The starting design is a 91-residue minibinder with no reliably predicted position on its target, a bacterial ThuA-like domain-containing protein. All structures and binding outcomes described here are computed, and none comes from an experiment.

Target sequence: MLPRCLALLPLLALTACAHPVPENPQWLTYAGGEGPGKGKHIVLIAADQEYRSEQSMPMLAKVLSTHHGFDCTVLFAVNEQGLVDPTMPVYPEKGKEKEFKTHHIPGLEHLASADQVIFFCRLLTLPMSERELIVKYVDSGKPFIALRTANHGFHGALPYKLAGKQVNWGEDVLGGSFRGHHGRYHADSTRGIFVEAQKDHPILRGVTDVWGNSDVYRTYKEGGSLPAGCTALVWGQPLMGRKPDDAPNPKLEALPVAWFKTWRTSTGREARVFQCTMGSGDDFRSAGLRRLVINAAYWGMEMEPAITPTRSVETVGPYDPLATGFDYRRLGITPKPVSAYR

Starting binder sequence: MRRRWSYRFYVMLARRRGRKRLVFVVVLERENRLALFAFKLSPKDVRKYRRGGFSKRELRKLFREHRKEVEEILRRLGLELDDDFDDDDDD

## Round 1: L36M

What happens when L36M puts methionine in the binder's third strand? The design is predicted to bind far better. It now adopts a defined pose, with Met36 resting against the target's Gln237 and Pro248. The longer, unbranched side chain may fit this surface more easily than leucine, though there is no reliable earlier pose to compare. This becomes the best design so far.

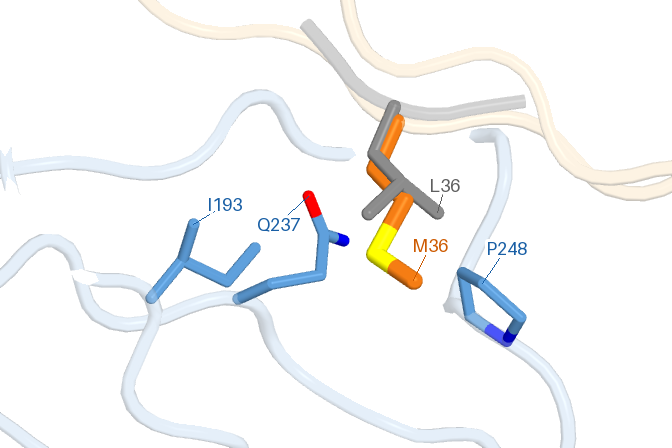
L36M beside target Ile193, Gln237 and Pro248, with the old side chain in gray, the new one in orange and target residues in blue. Throughout, dashed lines are the polar contacts of just the one model drawn; the description keeps to bonds found in a majority of the models.

## Round 2: E29Q

What does E29Q, which removes a negative charge from the binder's second strand, do? Predicted affinity is far lower, and the binder loses its defined placement. Glu29 lies against target Trp235 and forms hydrogen bonds to it and to the backbone of target Glu196. Glutamine has nearly the same shape but swaps an accepting oxygen for a donating amide nitrogen, which probably upsets those bonds. Glu29 stays.

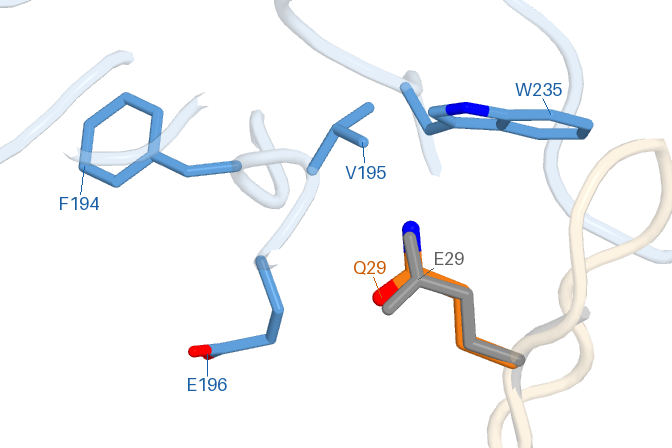
E29Q with target Phe194, Val195, Glu196 and Trp235.

## Round 3: E31Y

How does the design respond to E31Y, an aromatic ring in a binder loop? Predicted binding is about the same. Glutamate and tyrosine both only graze target Trp235, so this position seems too peripheral for the difference to matter. The change is not kept.

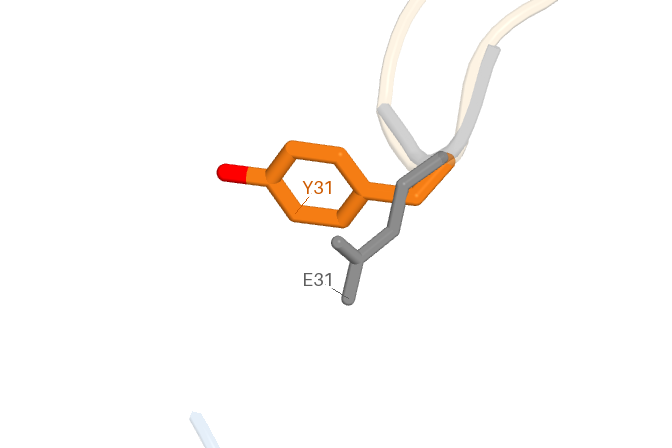
E31Y, with no target residue near enough to be drawn.

## Round 4: L34Y

What follows when L34Y enlarges a side chain on the binder's third strand? The modelled interface deteriorates sharply. Leu34 nestles against target Ile193, Trp235 and Ala254, and its backbone hydrogen-bonds to that of Ala254. With tyrosine, no dependable pose emerges. The rigid ring may be too large to fit while the two backbones stay close. The change is dropped.

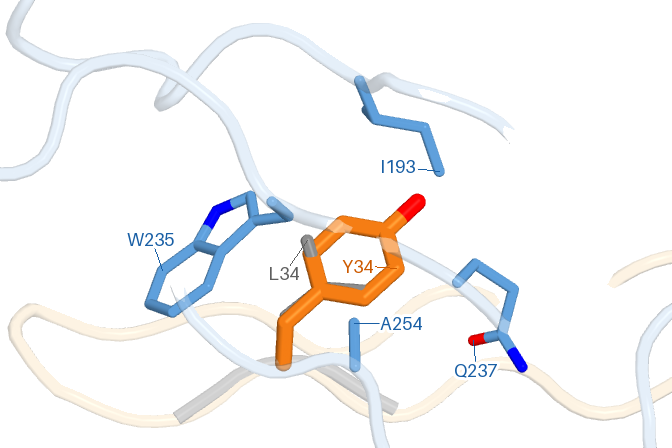
L34Y among target Ile193, Trp235, Gln237 and Ala254.

## Round 5: E29L

How does the hydrophobic change E29L fare on the second strand? The variant is predicted to bind far worse and cannot be placed with confidence. Leucine could in principle cover target Trp235, but its side chain cannot reproduce glutamate's hydrogen bonds to that residue and to the target's Glu196 backbone. Nonpolar contact alone appears insufficient here, and Glu29 remains.

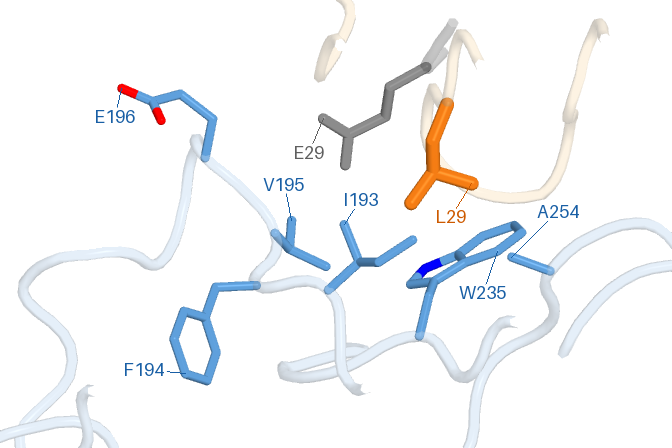
E29L with nearby target residues, including Val195, Glu196 and Trp235.

## Round 6: L34A

What comes of L34A, which trims a third-strand side chain to a methyl group? Predicted binding is much stronger. Ala34 gives up leucine's packing against target Ile193 and Ala254, but keeps the Trp235 contact and the backbone hydrogen bond to Ala254. Its neighbours gain: binder Ala35 meets target Glu253, while binder Met36 reaches target Ile193 and forms a backbone hydrogen bond to Gln237.

The smaller residue probably lets the whole strand settle more snugly, which would also fit the result with tyrosine. L34A joins L36M in the best design so far.

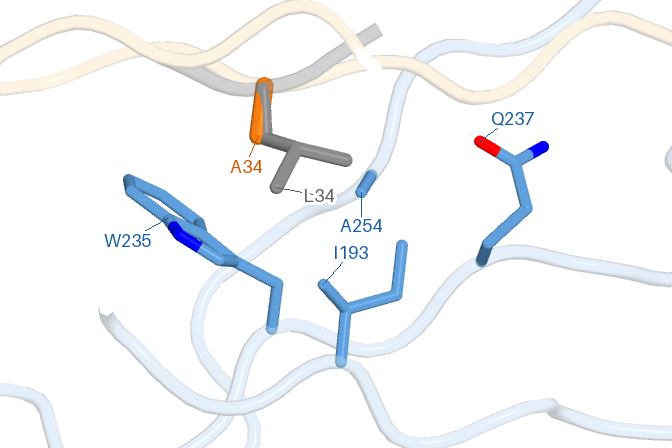
L34A among target Ile193, Trp235, Gln237 and Ala254.

## Round 7: V27A

What is the effect of a similar trim, V27A, on the second strand? It is expected to reduce affinity greatly. Val27 makes hydrophobic contact with Ile193 on a target strand, and the alanine variant has no settled pose. Alanine is presumably too short to preserve that contact, so Val27 is retained.

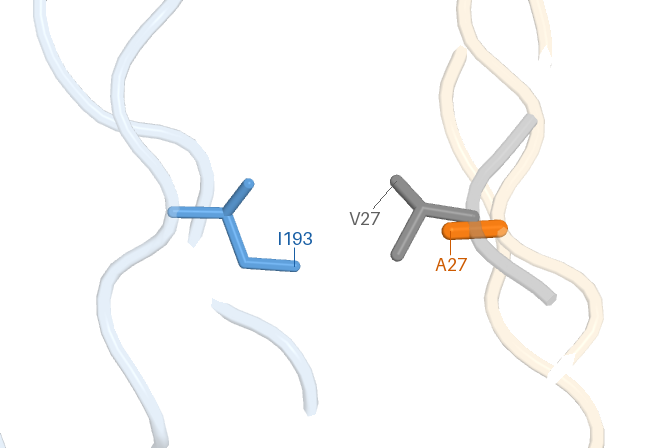
V27A next to target Ile193.

## Round 8: R33Q

What happens when R33Q takes a positive charge off the third strand? Predicted affinity is lower. Arg33 forms a salt bridge with Glu253 in a target loop, whereas Gln33 merely brushes target Trp235. Binder Glu29 picks up contact with target Glu196, but apparently this does not repay the lost charge pair. Arg33 stays.

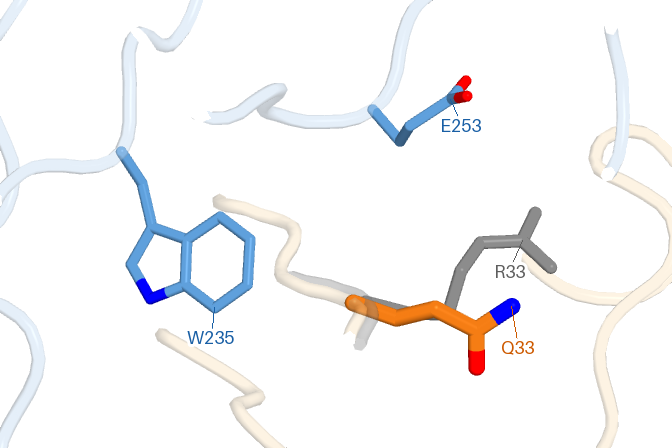
R33Q with target Trp235 and Glu253.

## Round 9: E29G

How does E29G, which removes this second-strand side chain altogether, turn out? Predicted binding is far weaker, and the pose becomes uncertain. In the best design so far, Glu29 lies against target Val195 and Trp235 and hydrogen-bonds to Trp235 and the Glu196 backbone. Glycine has no side chain to do this and may also loosen the strand. Taken with the glutamine and leucine results, this suggests that the carboxylate itself matters. The change is discarded.

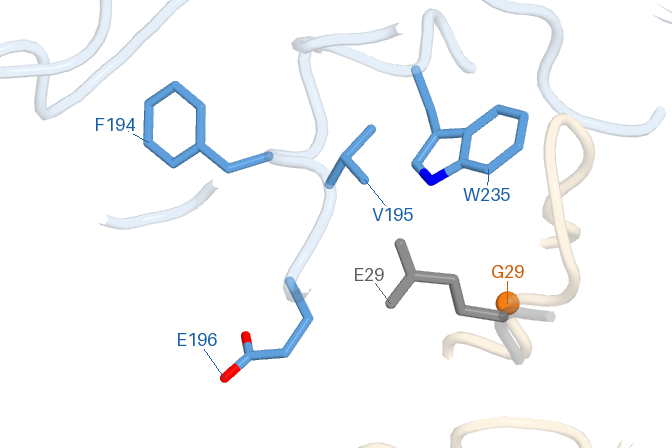
E29G laid onto the earlier design's pose, with target Phe194, Val195, Glu196 and Trp235.

## Round 10: K20R

What does K20R, an exchange of positive residues on the second strand, bring? Predicted affinity is essentially unchanged. Either side chain forms a salt bridge with Asp245 in a target loop, which likely explains the tie. Binder Arg15 loses contact with target Lys243, at no evident net cost. Lys20 is kept.

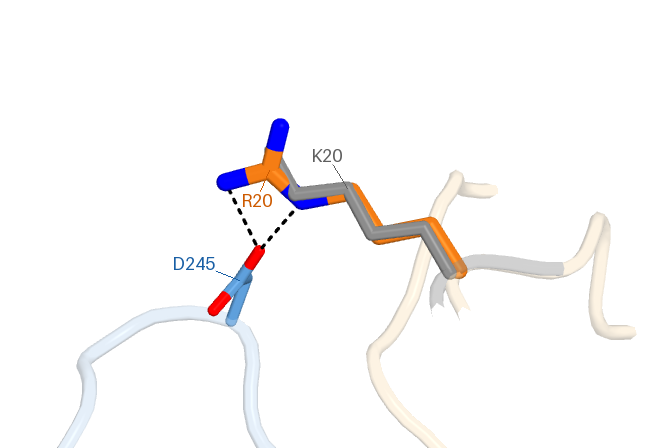
K20R beside target Asp245.

## Round 11: I73F

How does I73F, in the binder's second helix, affect the design? The modelled interface improves. Ile73 scarcely reaches target Pro250, while Phe73 lies along Lys251, Leu252 and Glu253 in the same target loop. The broader ring seems to close a gap, and even charged residues offer nonpolar carbon atoms for it to rest on. I73F is carried forward with L36M and L34A.

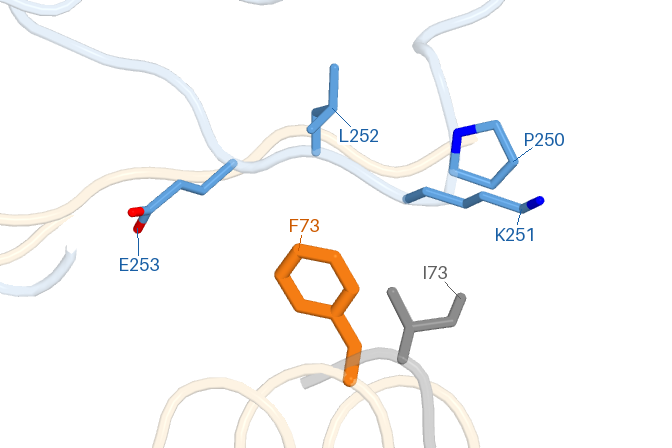
I73F with target Pro250, Lys251, Leu252 and Glu253.

## Round 12: K20R

What does K20R do now that the binder carries Phe73? The variant is predicted to bind about as well as the best design so far. Arginine again takes over lysine's salt bridge to target Asp245, suggesting that either positive group serves on this part of the second strand. The change is not adopted.

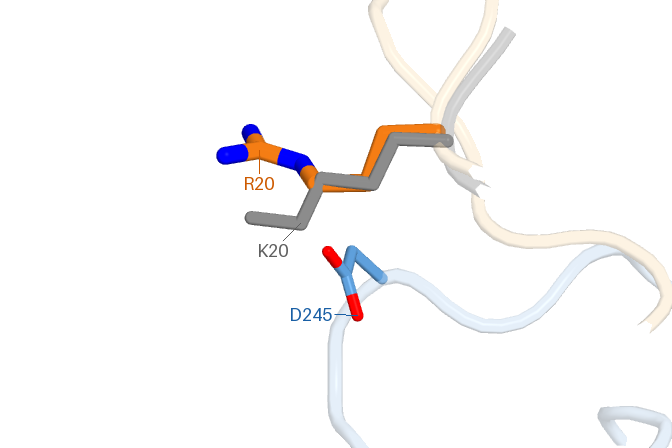
K20R and target Asp245.

## Round 13: F37Y

What results when F37Y adds a hydroxyl to a ring on the third strand? Predicted binding holds roughly steady. Phe37 only skims target Pro248, whereas Tyr37 sits against target Pro250. Meanwhile, binder Phe73 loses its contact with target Glu253, so gain and loss may cancel. Phe37 remains.

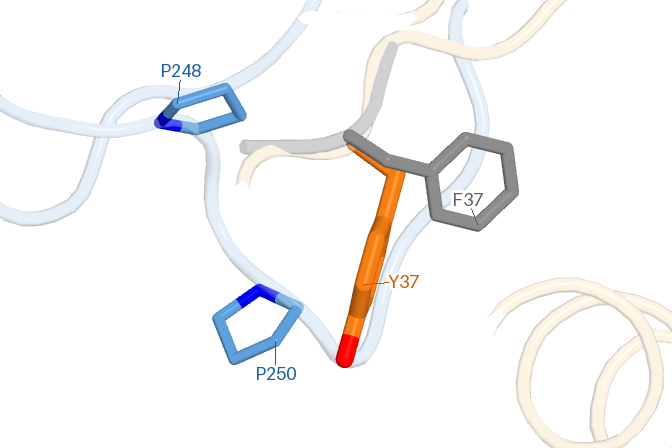
F37Y near target Pro248 and Pro250.

## Round 14: R8K

How does R8K play out on the binder's first strand? It is expected to leave affinity about where it is. Arg8 forms a salt bridge with target Glu196 and a hydrogen bond to the backbone of target Phe194. Lysine keeps only the salt bridge, which suggests that the hydrogen bond adds little. Arg8 is retained.

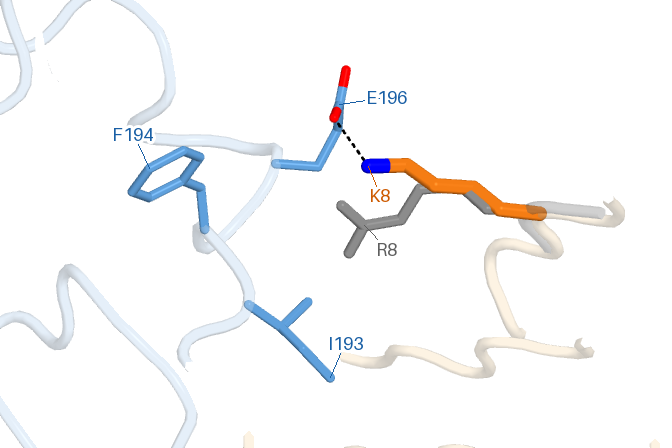
R8K with target Ile193, Phe194 and Glu196.

## The binder and its target

The best design overall carries L34A, L36M and I73F. It has a confidently modelled interface and is predicted to bind far better than the start.

Final binder sequence: MRRRWSYRFYVMLARRRGRKRLVFVVVLERENRAAMFAFKLSPKDVRKYRRGGFSKRELRKLFREHRKEVEEFLRRLGLELDDDFDDDDDD

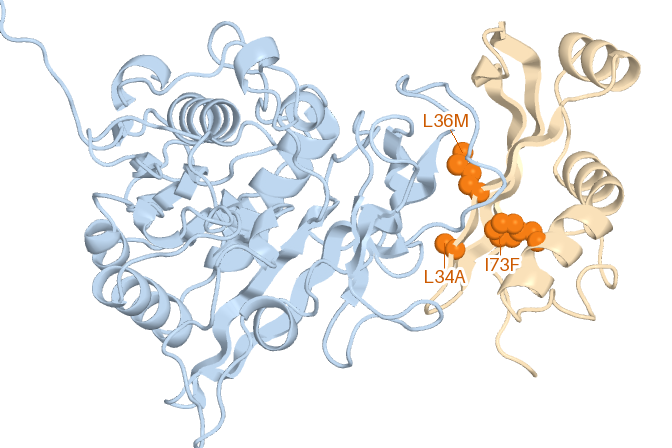
The whole final complex, with the target in pale blue, the binder in pale orange and the side chains changed by L34A, L36M and I73F as orange spheres.

The predictions favor a binder whose second and third strands fit closely over target Ile193, Trp235 and Gln237. On the binder, that means a small alanine at position 34, whose backbone pairs with target Ala254, and a flexible methionine at 36, touching target Ile193, Gln237 and Pro248. It also means valine's hydrophobic bulk at 27 and a glutamate at 29 to accept hydrogen bonds from target Trp235 and the Glu196 backbone.

Around this core, the predictions favor phenylalanine at binder position 73 against the target loop from Lys251 to Glu253, and a positive side chain at 33 facing target Glu253. Binder Arg8, Arg15 and Lys20 pair with the target's acidic Glu196, Asp245 and Asp246. Lysine and arginine do about equally well at 8 and 20, while position 15 is untested, and tyrosine at 31 or 37 offers no clear gain. The changes to avoid, on these predictions, are adding bulk at 34, shrinking Val27, neutralizing Arg33 and removing the carboxylate at 29.